# Editing an antibody against very short patch repair endonuclease

Target, a bacterial very short patch repair endonuclease: MVDKVSKETRRKIMQSIKSRSHLEDEVSKALWKKGIRFRKNTKNLVGKPDISIKKYKVVIFIDSCFWHACPYHYKLPKSNIEYWEQKFNRNKKRDQEVNEYYLKNGWHVKRIWEHELKDDFNGTINDLLLFIRNSKKDQ

Starting antibody Fv: VH: QVQLVQSGAEVKKPGASVKVSCKASGYISPGYLIHWVRQAPGQGLEWMGRIFLTEPNAKYAPRLQDRVTMTRDTSTSTVYMELSSLRSEDTAVYYCARSDLFTDDYYWGQGTTVTVSS VL: DVVMTQSPLSLPVTLGQPASISCKSSQSLDKSYGFSTLHWFQQRPGQSPRRLIYKISNRDSGVPDRFSGSGSGTDFTLKISRVEAEDVGVYYCMQQLDYLRTFGQGTRLEIK

In silico complex, binder last:
Amino acid sequence: MVDKVSKETRRKIMQSIKSRSHLEDEVSKALWKKGIRFRKNTKNLVGKPDISIKKYKVVIFIDSCFWHACPYHYKLPKSNIEYWEQKFNRNKKRDQEVNEYYLKNGWHVKRIWEHELKDDFNGTINDLLLFIRNSKKDQ
Amino acid sequence: QVQLVQSGAEVKKPGASVKVSCKASGYISPGYLIHWVRQAPGQGLEWMGRIFLTEPNAKYAPRLQDRVTMTRDTSTSTVYMELSSLRSEDTAVYYCARSDLFTDDYYWGQGTTVTVSS
Amino acid sequence: DVVMTQSPLSLPVTLGQPASISCKSSQSLDKSYGFSTLHWFQQRPGQSPRRLIYKISNRDSGVPDRFSGSGSGTDFTLKISRVEAEDVGVYYCMQQLDYLRTFGQGTRLEIK
């Protein structure tokens, strides 16, 4: 029982990691092709944004739907439901705290979901481009 | 077992509106979409739009976007499709369908017949 | 804008023989930016549609292995290796180009 559930959970995590890495690469390629220059995975900025443009005070986060979806609605072990719900709520609070940090310091923050990219990649990229363009005007 | 149960048949006059409901059973996730697809008598399938169950994010077929509105009530796991300014050519069976962007699940409702006649 | 064209529109087939349905899109579905793809649906007489094939070649749960999908770019094919009586119905391809979905006109499969 526990072994089967752990293997299933591990498989879903690995699938989510692979999907997210591919989506991040495709976003980077699309922005680069449109002439946007940025840094990826900026470790020294609060929240470790996936994309940053310090010149325009822009940070972009690509949020994983796997971690936000699993605690509530996917087939996880019932013994772990409370743990995942608490982890999900803590992650949401941390994201808001990170957003508030950047906003208070005059930065432009954008969060996009994996499901937005999977459903409407080009529309989401166009929204990002508009966001970056507007952020550039505010410097 | 996942099921989509739609509201009953409707008869409307031209110029009126119709609101069809689609109740989902089972788990809800951020990747779950409810699509609306209609089929006029003897005709093919026409995609009308889709809405996420977990957020107010609806997108519509360009041909219908001025007349269609999709909403949700998460407390009842119900999605609504409203089509306004009805015409006789809107006579069709209206289906809801559920897809999941992450699990690749796909299920259809039983359909709702909407008849628009004077 | 994006048009899905199916052929043939009517497909009479002898029981036990193969069937092939073509679907062509007006735009390529191979673009690296878009997570665009193509699905196949079956609608038996008097029933709701059901999906047979998703993402070009993956069979849905419970779909017999006599159904297969293939293709790339603008050209896609659904094949039935041996038609059975239960296969009577209308077959639709549906492309997904970002959020937009577009059905083909349908192919009516009949036993002759």
């Amino acid at each position: 029982m526990v072994d089967k559930v752990s293997k299933e959970t591990r498989r879903k995590i690995m699938q989510s990691i692979k999907s997210r890495s591919h989506l991040e690469d495709e976003v980077s390629k699309a922005l680069w092709k449109k002439g946007i220059r940025f840094r990826k995975n900026t470790k020294n900025l609060v929240g470790k944004p996936d994309i940053s443009i310090k010149k325009y005070k822009v940070v972009i986060f690509i949020d994983s739907c796997f971690w936000h979806a699993c605690p509530y609605h996917y087939k996880l072990p019932k013994s772990n439901i409370e743990y995942w719900e608490q982890k999900f709520n803590r992650n949401k609070k941390r994201d808001q705290e990170v957003n508030e940090y950047y906003l208070k310091n005059g930065w432009h923050v954008k969060r996009i979901w994996e499901h937005e990219l999977k459903d409407d990649f080009n529309g989401t990229i166009n929204d990002l481009l508009l966001f970056i363009r507007n952020s550039k005007k505010d410097q | 077992q996942v099921q989509l149960v739609q509201s009953g048949a409707e008869v409307k006059k031209p110029g009126a509106s119709v609101k069809v409901s689609c109740k989902a059973s089972g788990y809800i996730s951020p990747g779950y979409l409810i699509h609306w697809v209609r089929q006029a008598p003897g005709q093919g399938l026409e995609w009308m739009g889709r809405i996420f169950l977990t957020e107010p994010n609806a997108k519509y077929a360009p041909r219908l976007q001025d007349r269609v509105t999709m909403t949700r009530d998460t407390s009842t796991s119900t999605v609504y499709m409203e089509l306004s300014s009805l015409r006789s050519e809107d006579t069709a069976v209206y289906y809801c369908a559920r897809s999941d962007l992450f699990t690749d699940d796909y299920y259809w409702g039983q359909g709702t017949t909407v008849t628009v006649s004077s | 804008d994006v048009v899905m064209t199916q052929s043939p529109l009517s497909l009479p087939v002898t029981l036990g023989q193969p069937a092939s349905i073509s679907c062509k899109s007006s735009q390529s579905l191979d673009k690296s930016y878009g997570f665009s793809t193509l699905h196949w649906f079956q609608q038996r007489p008097g029933q709701s549609p059901r999906r047979l094939i998703y993402k070009i070649s993956n069979r849905d749960s419970g779909v017999p292995d006599r159904f297969s999908g293939s293709g790339s770019g603008t050209d896609f094919t659904l094949k039935i290796s041996r038609v059975e009586a239960e296969d009577v119905g209308v077959y639709y391809c549906m492309q997904q180009l970002d959020y937009l979905r577009t059905f083909g006109q349908g192919t009516r499969l009949e036993i002759k």

The site is mostly helical. The starting heavy chain covers target Cys65 and His115, the light chain reaches Leu23, Glu26 and Phe121, and both meet the acidic pair Asp119 and Asp120. Numbering runs sequentially along each chain, and binder residues are marked heavy or light.

All structures and binding effects here are computed, not measured. Each step edits the baseline, the best design so far.

## Step 1

Heavy Phe52 rests against target His115 and Asp119, while light Ser32 grazes target Glu26. If we make heavy Phe52Lys/light Ser32Lys, do we lose affinity?

Yes, predicted affinity falls sharply, and no reliable pose emerges. Lysine might seem suited to acidic neighbours, but it probably cannot replace the ring's broad packing surface.

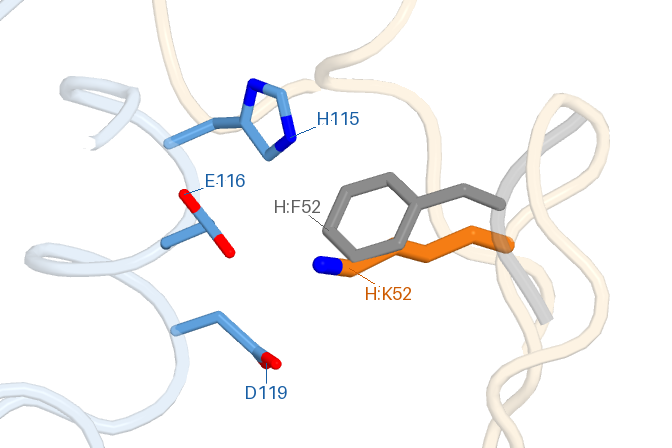
Heavy Phe52Lys (old side chain gray, new orange) beside target His115, Glu116 and Asp119 (blue). Here and below, any dashes link polar atoms that lie close in one sampled model; the text counts only contacts that most of the models share.

## Step 2

Heavy Pro30 brushes target Tyr74 and His115. Light Asp98 hydrogen-bonds to target Asn122, close to the like-charged Asp120. Does heavy Pro30Phe/light Asp98Asn help or harm?

It harms predicted binding and leaves the pose uncertain. Asparagine may give up more in hydrogen bonding than it saves in repulsion, or phenylalanine may be too bulky.

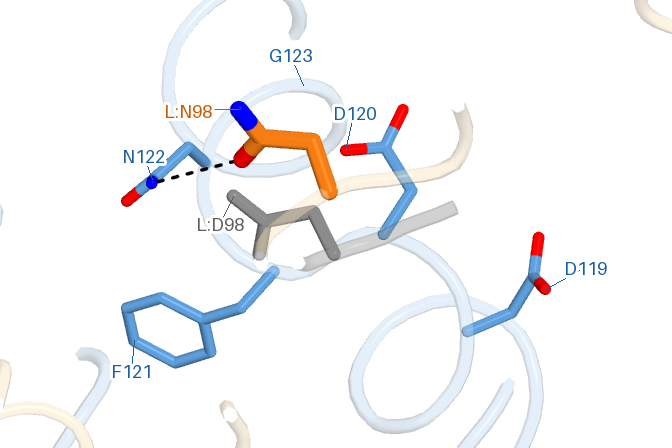
Light Asp98Asn near target Asp120, Phe121 and Asn122.

## Step 3

Heavy Gly31 has no lasting target contact, and light Ser32 only skims target Glu26. Should we expect heavy Gly31Tyr/light Ser32Asn to leave binding intact or change it?

Expect a change for the worse. The contacts do not explain it, and there is no dependable pose, though the loop may need glycine's flexibility.

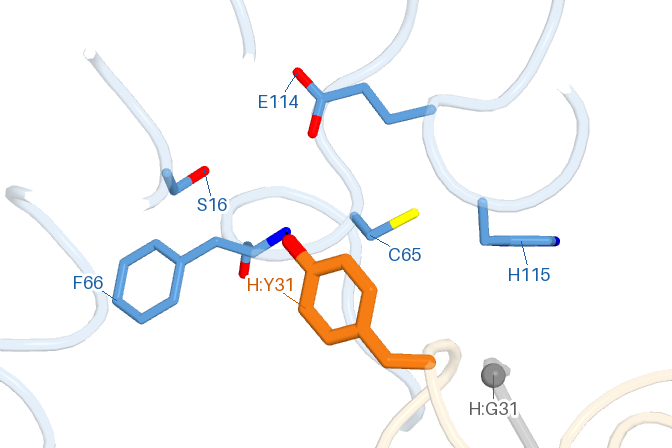
Heavy Gly31Tyr near target Cys65, Phe66, Glu114 and His115.

## Step 4

Heavy Leu101 lies against target His115, Lys118 and Asp119, with light Ser32 out at the rim. Does heavy Leu101Glu/light Ser32Tyr affect binding?

It seems to: modelled binding weakens, with no clear pose. Glutamate plausibly trades nonpolar packing for repulsion from target Asp119.

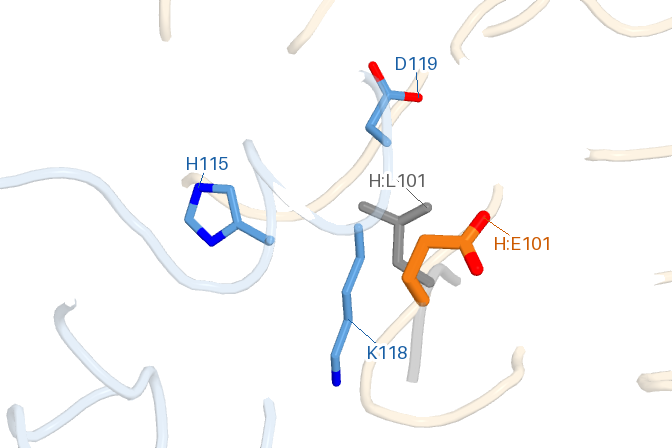
Heavy Leu101Glu beside target His115, Lys118 and Asp119.

## Step 5

Light Tyr99 leans on target Asp120, and light Arg101 forms a salt bridge with target Asp119. Does light Tyr99Ser/Arg101Lys sacrifice binding strength?

Yes, predicted strength drops, and the new contacts are unresolved. Serine probably loses the ring's packing, while lysine keeps arginine's charge without its reach or forked hydrogen-bonding tip.

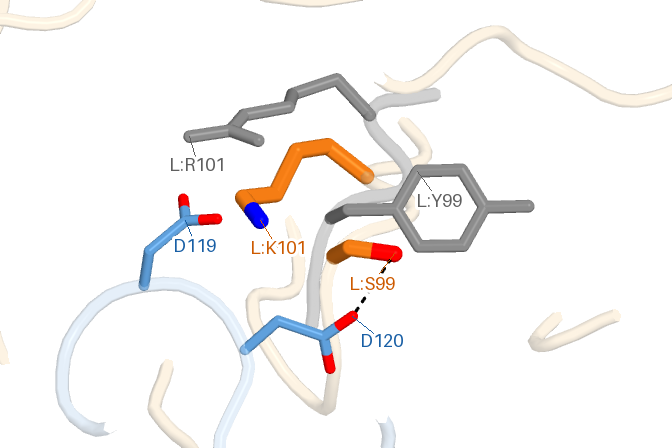
Light Tyr99Ser/Arg101Lys beside target Asp119 and Asp120.

## Step 6

Heavy Ile28 has no regular partner on the target, whereas light Tyr99 meets target Asp120. If we make heavy Ile28Thr/light Tyr99Arg, do we lose affinity?

Yes, computed affinity falls steeply, without a trustworthy pose. Taken with step 5, this suggests that the ring matters more here than an opposite charge, though neither step isolates it.

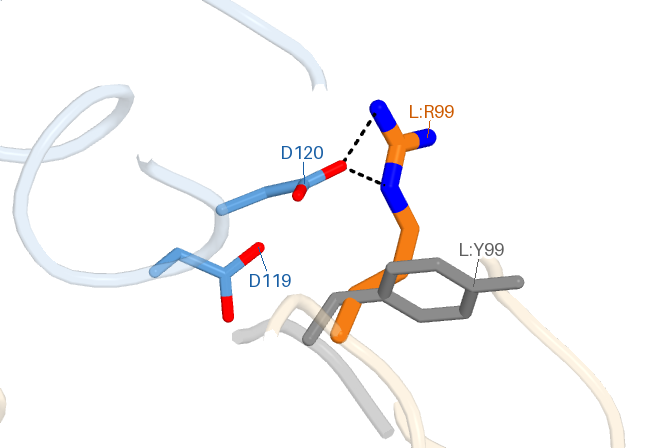
Light Tyr99Arg beside target Asp119 and Asp120.

## Step 7

Light Tyr33 touches target Ala30 and Phe121, and light Asp98 hydrogen-bonds to target Asn122. Does light Tyr33Asp/Asp98Lys help or harm?

It harms predicted binding greatly, and no pose is convincing. Aspartate would put charge against a nonpolar patch, and lysine's side chain cannot accept hydrogen bonds. Either could be responsible.

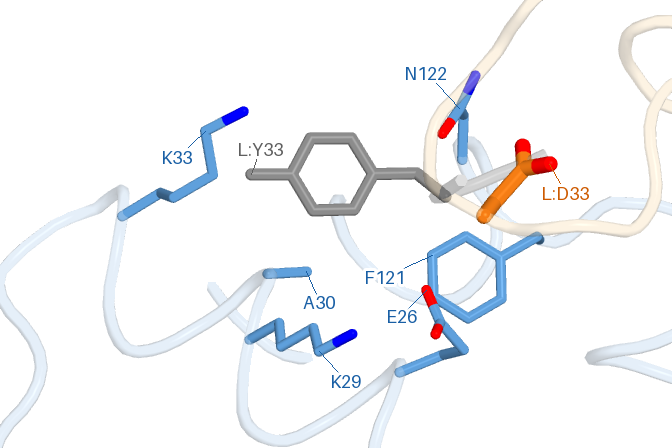
Light Tyr33Asp near target Glu26, Ala30 and Phe121.

## Step 8

Heavy Ile28 makes no firm contact, while light Tyr33 spans target Ala30 and Phe121. Should heavy Ile28Leu/light Tyr33Thr leave binding intact or change it?

Modelled binding changes for the worse. In a shifted pose, threonine reaches only target Phe121, and light Phe35 loses target Glu26. The smaller side chain probably fills this patch less well.

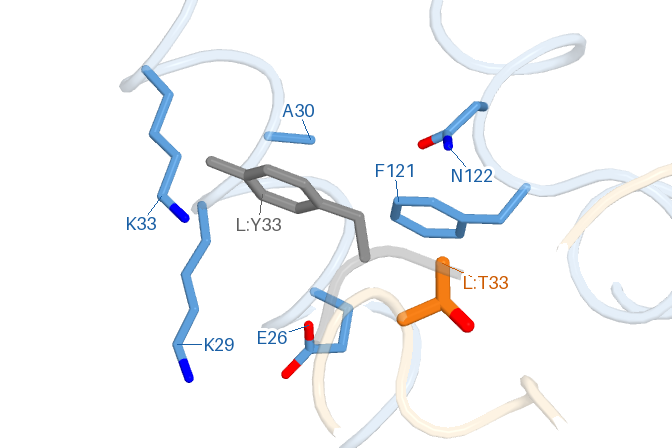
Light Tyr33Thr near target Glu26, Ala30 and Phe121.

## Step 9

Heavy Pro30 just reaches target Tyr74 and His115, and light Gly34 has no consistent contact. Does heavy Pro30Leu/light Gly34Pro affect binding?

It seems to: predicted binding improves, and both edits enter the baseline. The pose shifts, with leucine nestled among target Cys65, Ala69, Trp113 and His115, and proline against Glu26 and Phe121. Heavy Tyr27 also gains target Tyr74. Added nonpolar packing is the likely reason, though each edit's share is unknown.

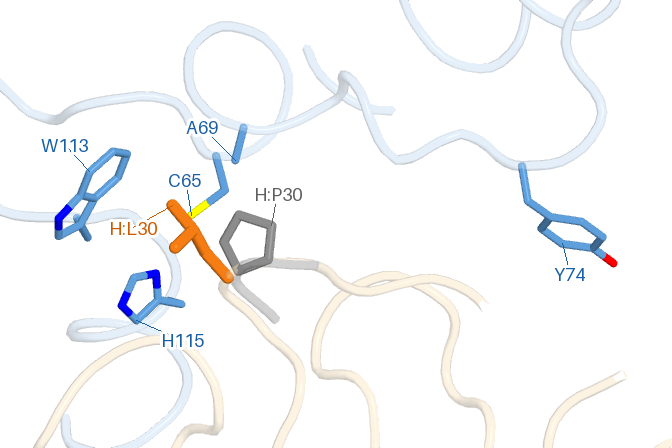
Heavy Pro30Leu among target Cys65, Ala69, Trp113 and His115.

## Step 10

Heavy Leu30 now occupies the patch by target Cys65, and light Phe35 contacts target His22, Leu23, Glu26, Lys118 and Phe121. Does heavy Leu30Asn/light Phe35Pro sacrifice binding strength?

Yes, computed strength declines. Asparagine keeps leucine's partners except target Trp113, but light Pro35 makes no stable contact. As the pose moves, light Pro34 loses its packing too. New contacts from light Ser32 and Tyr33 apparently cannot make up for the missing ring.

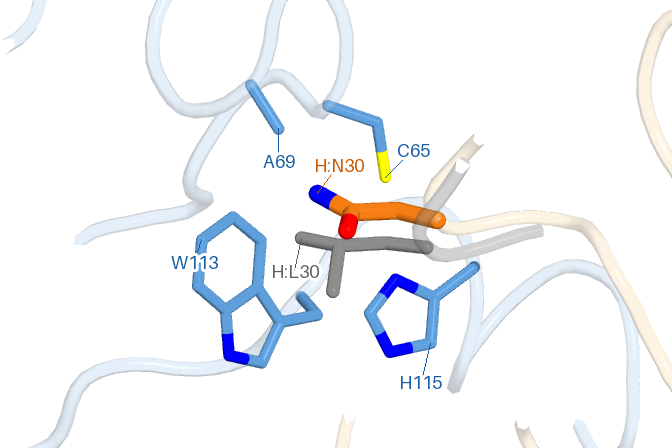
Heavy Leu30Asn among target Cys65, Ala69, Trp113 and His115.

## Step 11

Light Asp98 hydrogen-bonds to target Asn122 and the Phe121 backbone. Light Tyr99 touches target Asp120 and shares a backbone hydrogen bond with Asp119. If we make light Asp98Arg/Tyr99Asn, do we lose affinity?

Yes, predicted affinity plunges, and the binder cannot be placed reliably. Lost hydrogen bonds and ring packing probably outweigh any attraction between arginine and target Asp120.

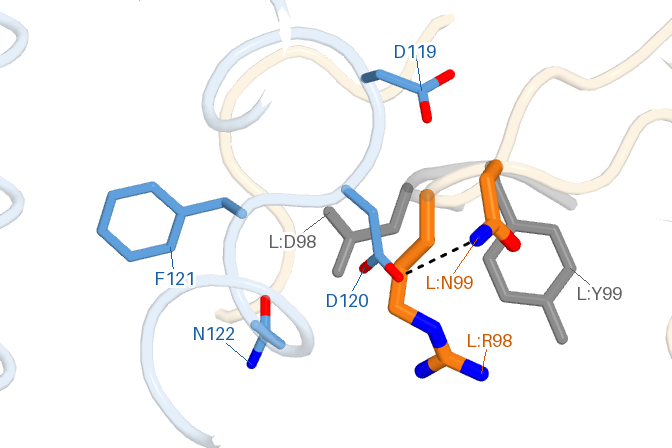
Light Asp98Arg/Tyr99Asn beside target Asp119, Asp120, Phe121 and Asn122.

## Step 12

Heavy Arg50 forms a salt bridge with target Asp119, and light Pro34 sits against target Glu26 and Phe121. Does heavy Arg50Leu/light Pro34His help or harm?

It harms modelled binding severely, leaving no credible pose. Leucine cannot form the salt bridge, and histidine may fit poorly where the compact proline sits.

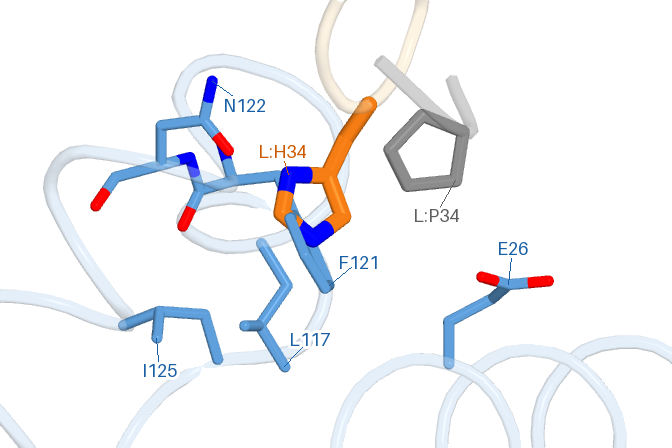
Light Pro34His, laid onto the baseline's pose, near target Glu26, Phe121 and Asn122.

## Step 13

Heavy Leu30 contacts target Cys65, Ala69, Trp113 and His115, while heavy Thr54 has no settled partner. Should we expect heavy Leu30Ile/Thr54Leu to leave binding intact or change it?

Expect a change for the better, and both edits carry forward. Isoleucine meets target Cys65, Cys70 and His115, and the new leucine reaches target Tyr72. This packing may offset losses elsewhere, including light Arg101's salt bridge.

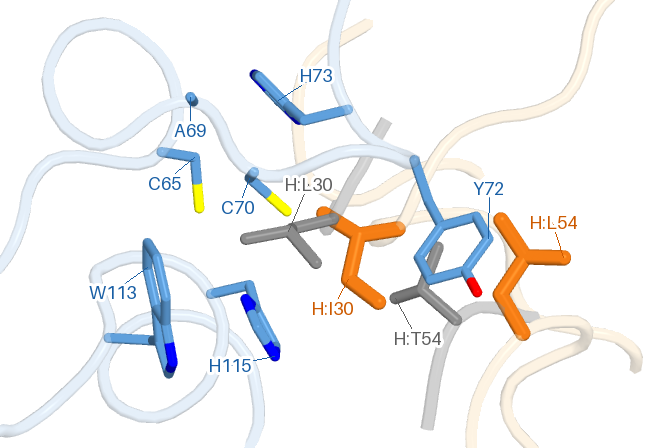
Heavy Leu30Ile/Thr54Leu near target Cys65, Cys70, Tyr72 and His115.

## Step 14

Heavy Arg50 still pairs with target Asp119, and the backbone of light Ser32 now hydrogen-bonds to target Asn122. Does heavy Arg50Tyr/light Ser32Trp affect binding?

It seems to: predicted binding weakens greatly, and the pose is undetermined. As in step 12, losing the arginine's salt bridge is a likely cause, although tryptophan could also crowd the rim.

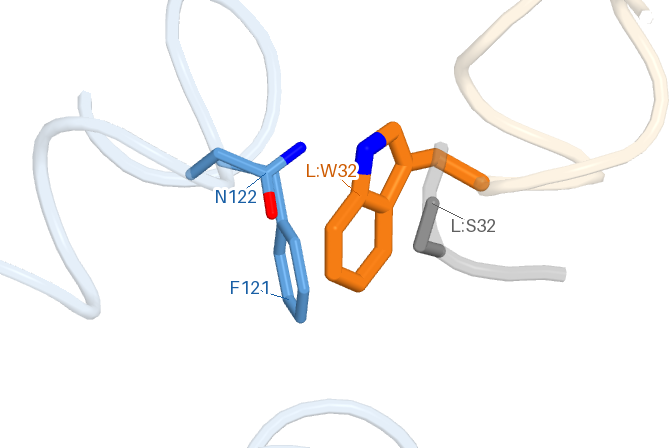
Light Ser32Trp, laid onto the baseline's pose, beside target Phe121 and Asn122.

## Step 15

Neither heavy Ala58 nor light Gln96 touches the target consistently. Does heavy Ala58Ser/light Gln96Lys sacrifice binding strength?

No, predicted strength improves, and both edits are kept. Lysine hydrogen-bonds to the backbone of target Lys118 and Asp119 and lies against Asp119, while light Arg101 regains its salt bridge. Serine makes no lasting contact, so lysine is the likelier contributor, though it is not tested alone.

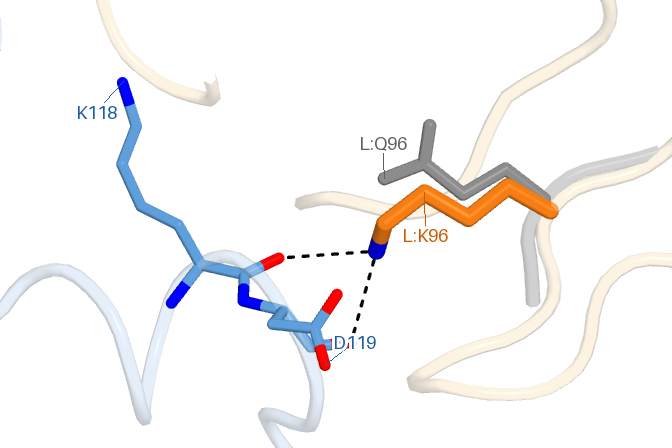
Light Gln96Lys beside target Lys118 and Asp119, with the old binder laid onto the new pose.

## Which design ranks highest?

The step 15 design, carrying heavy Pro30Ile/Thr54Leu/Ala58Ser and light Gly34Pro/Gln96Lys, is predicted to bind far better than the start. Confidence in its modelled interface is moderate.

Its sequence: VH: QVQLVQSGAEVKKPGASVKVSCKASGYISIGYLIHWVRQAPGQGLEWMGRIFLLEPNSKYAPRLQDRVTMTRDTSTSTVYMELSSLRSEDTAVYYCARSDLFTDDYYWGQGTTVTVSS VL: DVVMTQSPLSLPVTLGQPASISCKSSQSLDKSYPFSTLHWFQQRPGQSPRRLIYKISNRDSGVPDRFSGSGSGTDFTLKISRVEAEDVGVYYCMQKLDYLRTFGQGTRLEIK

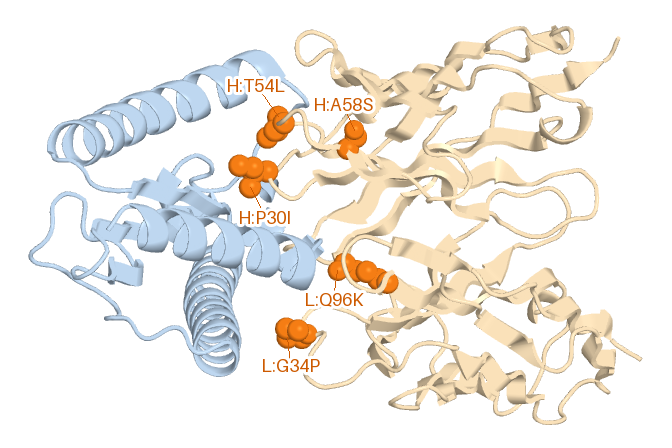
The final complex, with the target pale blue, the binder pale orange and side chains that differ from the start as orange spheres.

## What does this target want from a binder?

Because the edits come in pairs, preferences at single positions are inferences. Around target Asp119, the predictions favor positive side chains: heavy Arg50 and light Arg101 for salt bridges, and light Lys96 for hydrogen bonds to the backbone. Heavy Lys59 pairs with target Asp120, flanked by a ring at light Tyr99 and a hydrogen-bond acceptor at light Asp98.

They also favor nonpolar cover. Aliphatic heavy Ile30 and Leu101 and aromatic heavy Phe52 and Phe102 surround target His115, while compact light Pro34 and aromatic light Phe35 cover target Phe121.

They disfavor removing heavy Arg50, shrinking the contacting rings, and trading packing or hydrogen bonds for charge, even where an acidic target residue lies close by.